A methionine in a surface loop, with an arginine and several acidic side chains nearby, distinguished this site on the intracellular proteinase inhibitor BsuPI domain-containing protein from Halobacteria. The binder was a 124-residue nanobody, numbered here sequentially and not by an antibody scheme. All structures and binding outcomes were computational estimates, and none was measured.

Target sequence: MTLESDVTATPGDGNVEFELTVRNPGDDPVDVTFRSGLKADFAVLEDDREIWRASDGRMFTQALQSETFESDSERAYSGGWPDPTPGYYTVVATLDIMEADVEARTDFSV

Starting nanobody: EVQVVESGGGLVQPGGSLRLSCAASGFSSDLIVNAMAWYRQAPGNQHERVAIIDSAGLTIYRDSVKGRFTISRDNAKNTGYLQMNSLKSEDTAVYYCATFVTTRSRPKKVKIYWGQGTQVTVSS

Backbone model:
Amino acid sequence: MTLESDVTATPGDGNVEFELTVRNPGDDPVDVTFRSGLKADFAVLEDDREIWRASDGRMFTQALQSETFESDSERAYSGGWPDPTPGYYTVVATLDIMEADVEARTDFSV
Amino acid sequence: EVQVVESGGGLVQPGGSLRLSCAASGFSSDLIVNAMAWYRQAPGNQHERVAIIDSAGLTIYRDSVKGRFTISRDNAKNTGYLQMNSLKSEDTAVYYCATFVTTRSRPKKVKIYWGQGTQVTVSS
């Protein structure tokens, strides 16, 4: 099973909005399983050092949840980095599923 | 090297039962069996997940098998099972075991080990 992913970063008024898009380009449905309420996670890197992570300090329900990516379908998962300092950064977005390592990266500036 | 071997398939009448086994071996001490799942595919049909069980014993089933199939695992033996009751002709397929393995150092880096498949035939 193969999923494709891409992440965008949109600086705004007082935050940066992230969107992870995950797509099934294949002909078969793909079932994915999340271990908790954390579905997507976002980390901000400066000079390859992680300075912020969306999941840090958060608590999540520990229950299995399943989603199905039908053939040629996609889903979007959102996050945000509040009160960013000016600079040049990379966001690393991941989908927290049991079945695969799904990750996307993009550079952005504030 | 991790190896996965299915057994328990066969020919059964409608309404009958089968129990599939999935034996996984070859684990080093750093490897964790994150989940075990059963998939199936019949000729002309899409590959589909039947059930998955995590390391804590929590399960998800495909709607068409709920109440008829039970997935379980024996963590000490690294063996998964699929008890299939009230079998229907629609259940005829090759059944595959998948073992989702991570390491303690990289728990989000998942590697999938598949068995060879075992045929289940429900003939009326």

Initially, framework Arg49 formed a salt bridge with target Glu99 and hydrogen bonds with target Thr33 and Ser66. CDR1 reached target Arg35, CDR2 covered target Leu64, and CDR3 lay along the target loop from Met98 to Asp101. Each candidate was built on and compared with the baseline, the best design up to that point.

Leu58Val with Val110Leu was predicted to diminish binding. Binder Leu58 had rested on target Leu64, and binder Val110 on target Met98, Glu99 and Ala100. Both replacements kept hydrophobic character while altering size, but the candidate could not be placed reliably, so the cause remained unclear.

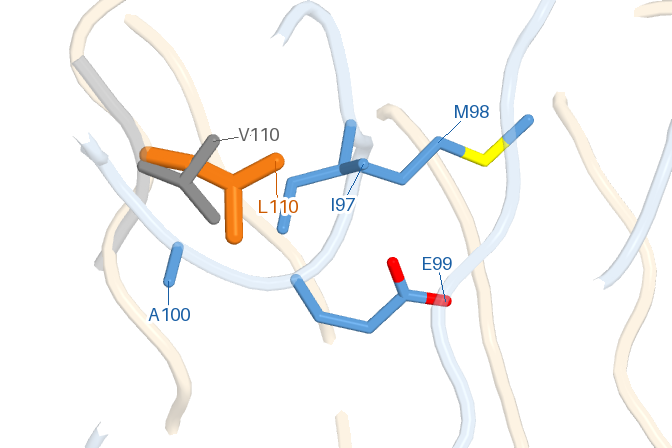
Val110Leu is overlaid on the baseline pose, with the old side chain gray, the new one orange and target Ile97, Met98, Glu99 and Ala100 blue. Here and below, any dashes link polar atoms that lie close in one sampled model; the text goes by what most predictions agree on, which may be fewer bonds.

Lys108Asp and Ile112Leu together were predicted to destabilize the complex greatly. The lysine had lightly touched target Asp96 and Asp101, and the isoleucine target Glu99. No dependable pose emerged, although an aspartate among these acids would plausibly be repelled.

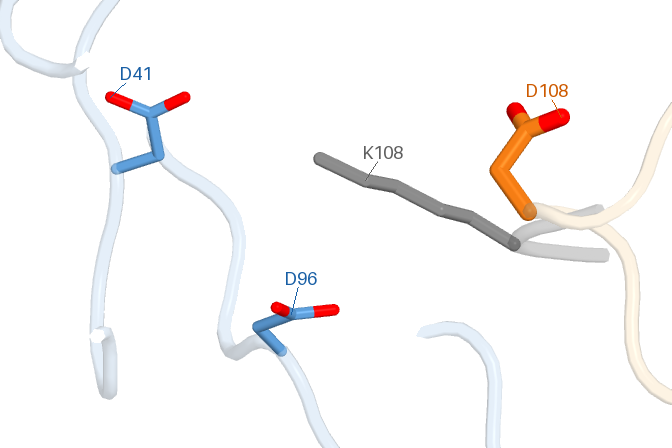
Lys108Asp is overlaid on the baseline pose with target Asp41 and Asp96.

Asp54Ile with Leu58Asp was predicted to boost binding, and the pair entered the baseline. Binder position 54 still packed against target Leu64 and Met98, and position 58 against Leu64, while binder His47 gained contact with target Asp28. Removing a charge from between two nonpolar side chains may have helped, but neither replacement was tested alone.

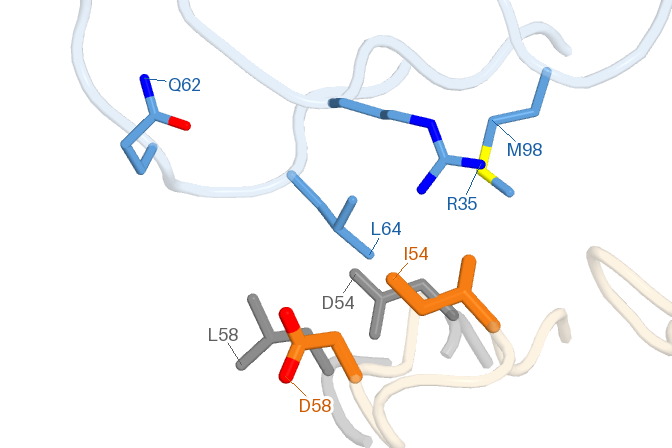
Asp54Ile and Leu58Asp appear with target Arg35, Gln62, Leu64 and Met98.

The candidate carrying Asn34Gln and Ile54Val was predicted to stabilize the complex and became the baseline. Glutamine, like asparagine in the preceding model, only grazed target Arg35 and Met98. Valine kept the contacts with target Leu64 and Met98, and binder Val110 lost its packing on target Glu99. These contacts did not explain the gain.

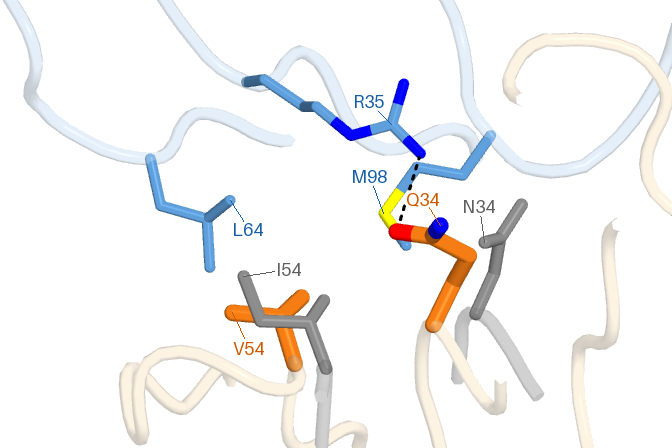
Ile54Val and Asn34Gln appear with target Arg35, Leu64 and Met98.

Combining Gln34Tyr with Phe100Ile was predicted to diminish binding sharply. The tyrosine hydrogen-bonded to target Arg35 and packed against it and Met98, where glutamine had made little contact. The isoleucine, however, only brushed target Met98 and Glu99, giving up the phenylalanine's packing on Glu99. Either replacement could have been responsible.

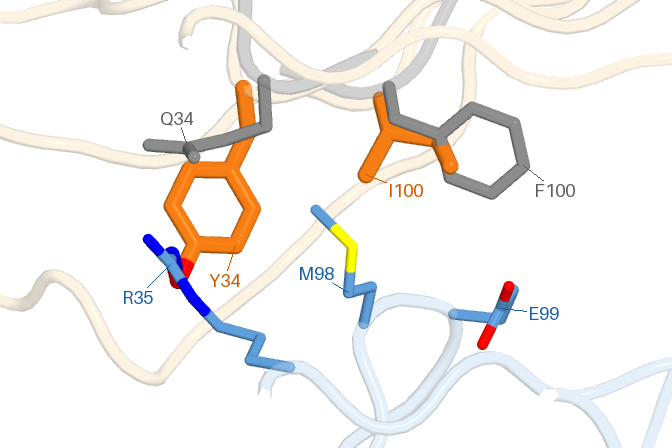
Gln34Tyr and Phe100Ile are shown with target Arg35, Met98 and Glu99.

Gln34Met with Val110Tyr was predicted to leave binding about unchanged, so the baseline stood. Methionine lost glutamine's light contacts with target Arg35 and Met98, whereas tyrosine kept valine's packing on Met98 and added a hydrogen bond to Arg35. A level result like this could mean two neutral changes or two opposing ones.

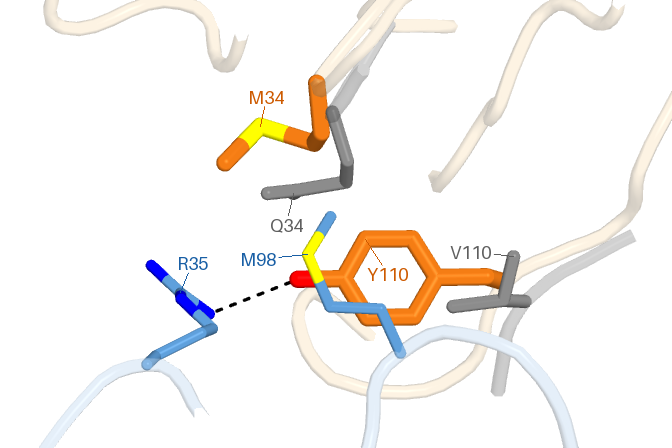
Val110Tyr and Gln34Met are shown with target Arg35 and Met98.

Gln34Asn plus Ile60Gln was predicted to destabilize the complex severely. Binder Gln34 had lain at the edge of target Arg35 and Met98, and binder Ile60 against target Leu64 and Ser66. A polar amide may have covered that leucine poorly, but the modelled pose was too uncertain to tell.

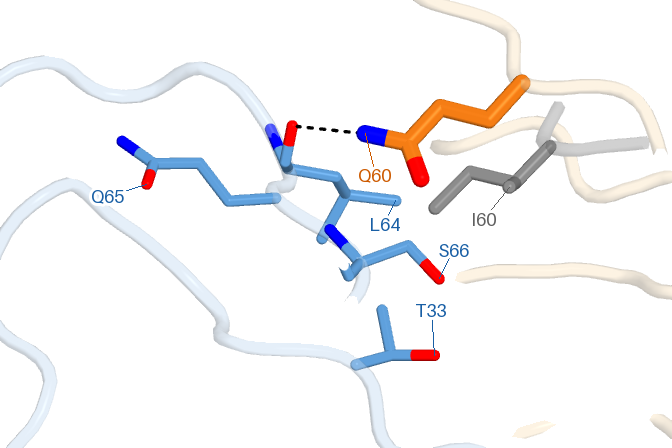
Ile60Gln appears with target Thr33, Leu64, Gln65 and Ser66.

On its own, Ile60Leu was predicted to diminish binding. Leucine kept the contact with target Leu64 but lost the one with target Ser66. Because these side chains are isomers, the result suggested that shape mattered here, with isoleucine's branch near the backbone fitting the target strand better.

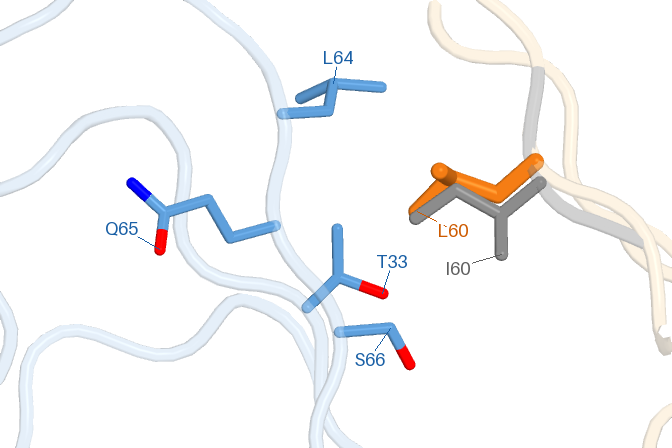
Ile60Leu appears with target Thr33, Leu64, Gln65 and Ser66.

For Phe100Thr with Lys109Phe, the prediction was a greatly destabilized complex. Binder Phe100 had packed against target Glu99, and binder Lys109 had formed a salt bridge with target Asp101. The candidate had no trustworthy pose, perhaps because it gave up that packing ring and a complementary charge at once.

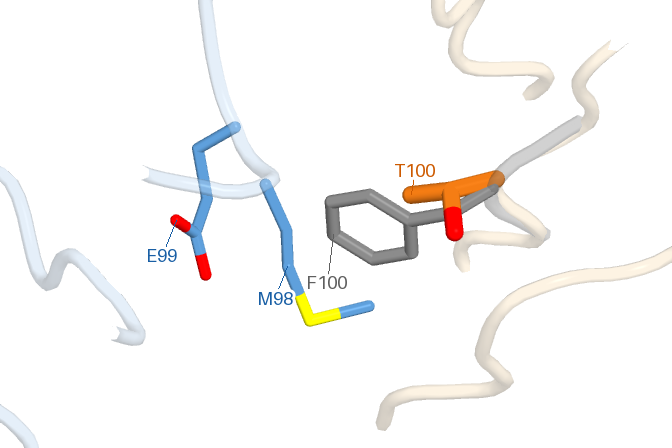
Phe100Thr is overlaid on the baseline pose with target Met98 and Glu99.

Ile52Thr was predicted to diminish binding steeply. The isoleucine had made only glancing contact with target Thr33 and Glu99, too little to explain the loss, and the candidate's placement was uncertain. Its nonpolar bulk may have supported neighbouring binder side chains.

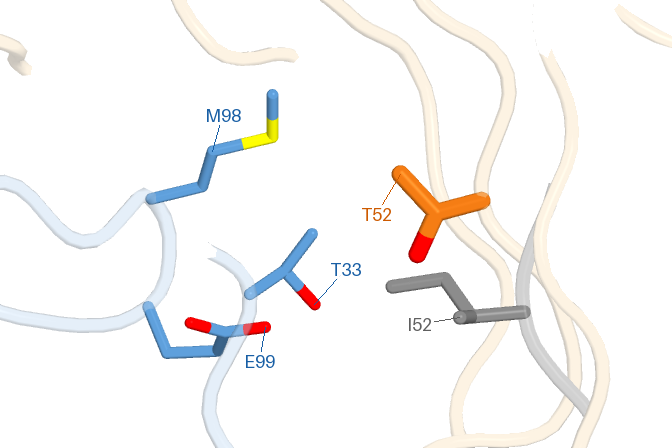
Ile52Thr is shown with target Thr33, Met98 and Glu99.

The single replacement Lys109Asn was predicted to destabilize the complex. The salt bridge to target Asp101 disappeared, and the shorter, neutral asparagine found no lasting partner. Binder His47 also lost a backbone hydrogen bond to target Asp28. A long, positive side chain seemed better suited to this acidic edge.

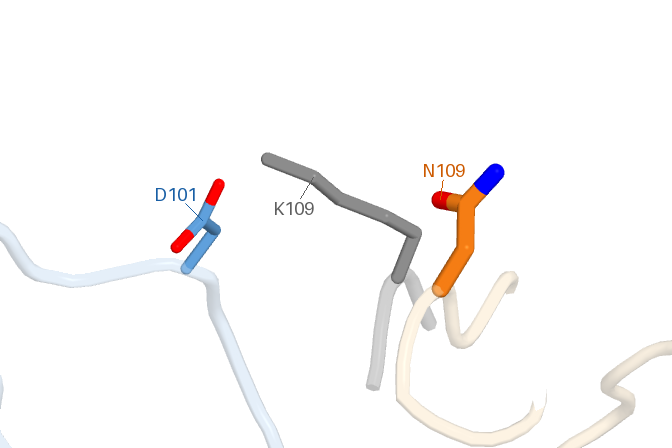
Lys109Asn is shown with target Asp101.

Val110Tyr alone was predicted to boost binding strongly and joined the baseline. Tyrosine retained the packing on target Met98 and added a hydrogen bond to target Arg35, plausibly because a ring tipped with a hydroxyl could serve both. Binder Ile60, Phe100 and Ile112 gained packing on target Gln65, Met98 and Glu99, respectively, although binder Val54 lost Met98. The earlier level result now implied that Gln34Met had cancelled this benefit.

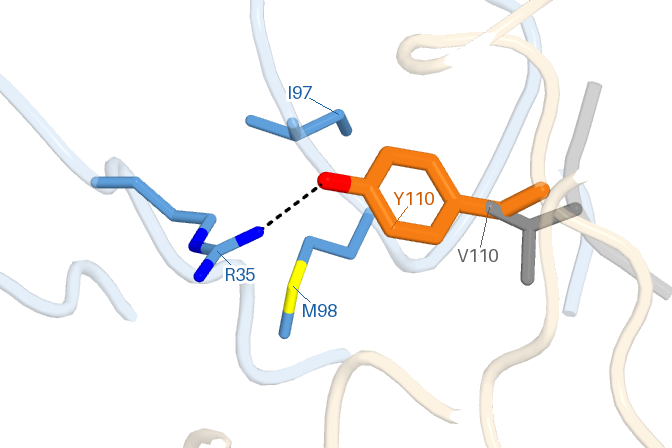
Val110Tyr appears with target Arg35, Ile97 and Met98.

Ala35Tyr with Ile112Asn was predicted to destabilize the complex greatly. Binder Ala35 had sat against target Met98, and binder Ile112 against target Glu99. Tyrosine may have overfilled a space suited to a methyl group, but without a reliable pose this remained conjecture.

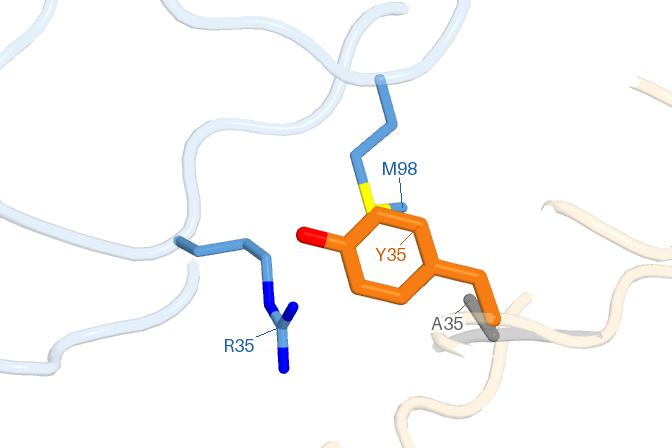
Ala35Tyr is overlaid on the baseline pose with target Arg35 and Met98.

Together, Ile52Val and Tyr110Phe were predicted to diminish binding sharply. Phenylalanine packed on target Arg35 and Met98 but lacked the hydroxyl for the hydrogen bond. Valine kept faint contacts with target Thr33 and Met98 and no longer reached Glu99. Binder Tyr39 and His47 also lost target Met1 and Asp28, respectively. The missing hydroxyl was a plausible cause, though position 52 had already proved sensitive.

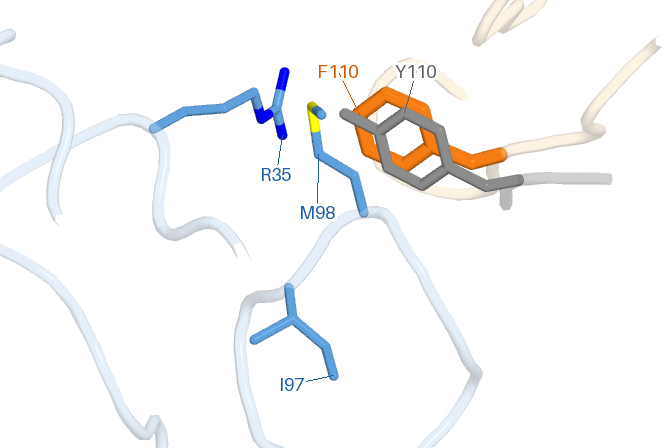
Tyr110Phe appears with target Arg35, Ile97 and Met98.

Pairing Ile60Leu with Ile112Asn was predicted to destabilize the complex. Leucine held target Leu64 and Ser66 but lost Gln65, while asparagine exchanged packing on target Glu99 for a hydrogen bond to its backbone. Since Ile60Leu had been unfavorable alone, the asparagine's share was unknown. The milder loss here did cast suspicion on Ala35Tyr in the earlier pairing.

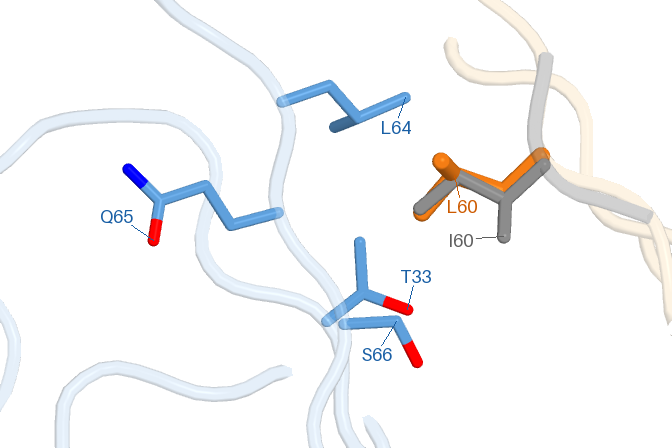
Ile60Leu is shown with target Thr33, Leu64, Gln65 and Ser66.

With Val54Asp and Tyr110Pro, binding was predicted to diminish greatly. Aspartate still touched target Leu64 and proline still touched target Met98, but the hydrogen bond to target Arg35 vanished, as did the contacts of binder Tyr39 and His47. Both a charge beside leucine and proline's constraint on the CDR3 backbone could have contributed.

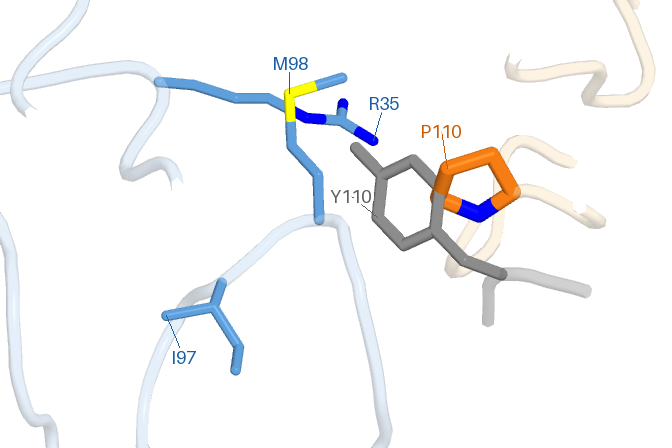
Tyr110Pro is shown with target Arg35, Ile97 and Met98.

Tyr110Arg was predicted to destabilize the complex severely. Arginine kept the packing on target Met98, hydrogen-bonded to the backbone of target Ile97 and formed a salt bridge with target Asp101. Yet it put a positive charge beside target Arg35, tyrosine's former partner, and binder Lys108 lost its salt bridge to target Asp96. These costs apparently outweighed the new bonds.

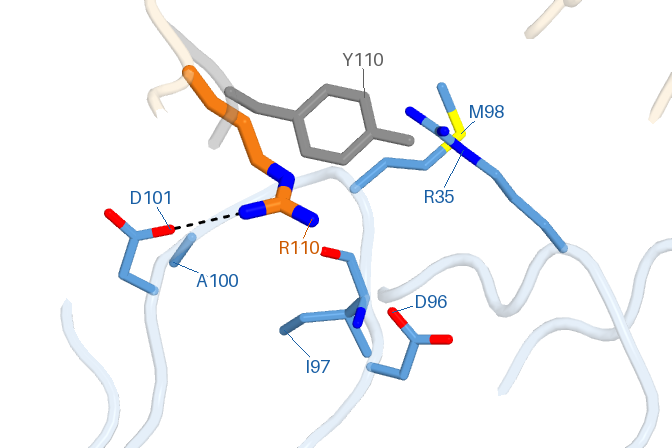
Tyr110Arg appears with target Arg35, Asp96, Ile97, Met98 and Asp101.

Gln34Tyr by itself was predicted to diminish binding steeply. Like glutamine in this baseline, tyrosine hydrogen-bonded to target Arg35, and it added packing on Arg35 and Met98. Elsewhere, binder Tyr39 lost target Met1, binder His47 its hydrogen bond to target Asp28, and binder Lys108 its bridge to target Asp96. The larger ring may have gained local contact by shifting the whole nanobody.

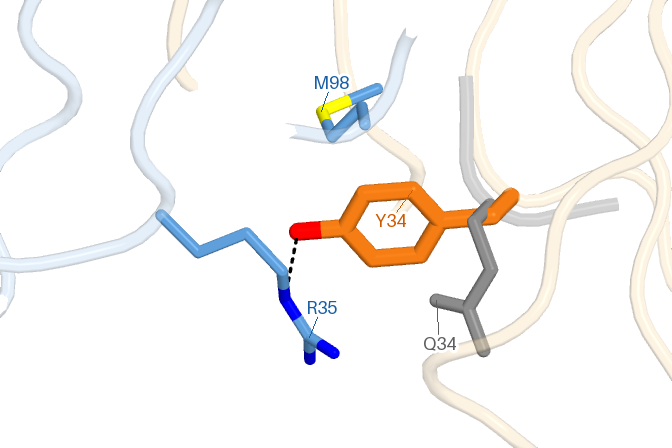
Gln34Tyr appears with target Arg35 and Met98.

The best design overall was the baseline established by Val110Tyr. It differed from the start by Asn34Gln, Asp54Val, Leu58Asp and Val110Tyr, was predicted to bind far better, and had a confidently modelled interface.

Final nanobody: EVQVVESGGGLVQPGGSLRLSCAASGFSSDLIVQAMAWYRQAPGNQHERVAIIVSAGDTIYRDSVKGRFTISRDNAKNTGYLQMNSLKSEDTAVYYCATFVTTRSRPKKYKIYWGQGTQVTVSS

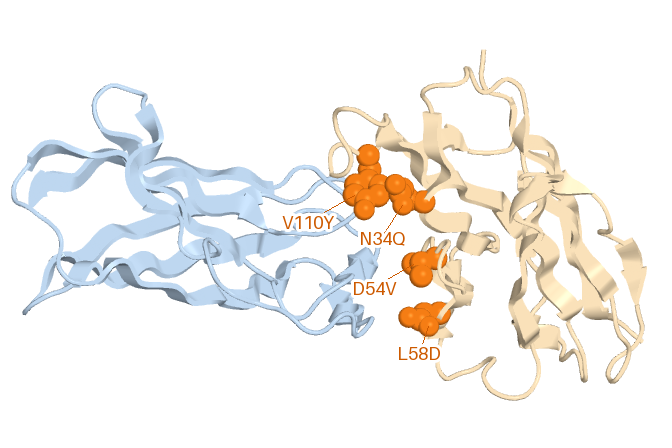
The whole final complex is shown with the target pale blue, the binder pale orange and the side chains that differ from the start as orange spheres.

Above all, the predictions favored a binder that covered target Met98 while offering neutral hydrogen-bonding partners to target Arg35. Tyrosine at binder position 110 did both, accompanied by glutamine at 34, alanine at 35 and phenylalanine at 100. In CDR2 they favored isoleucine at 52 and 60, with Val54 and Asp58 beside target Leu64, although those two were only assessed in pairs. Binder Lys108 and Lys109 suited the acidic region around target Asp96 and Asp101, though only Lys108 held a salt bridge in the final model. Binder Ile112 and Arg49 engaged target Glu99, and framework Tyr39, Gln46 and His47 completed the interface.

The predictions disfavored arginine at binder position 110, tyrosine or methionine at 34, threonine at 52, leucine at 60 and asparagine at 109. Paired replacements also cautioned against bulk at 35, an acid at 108 and removal of the ring at 100. Extra local contacts were no assurance of better predicted binding when interactions elsewhere were lost.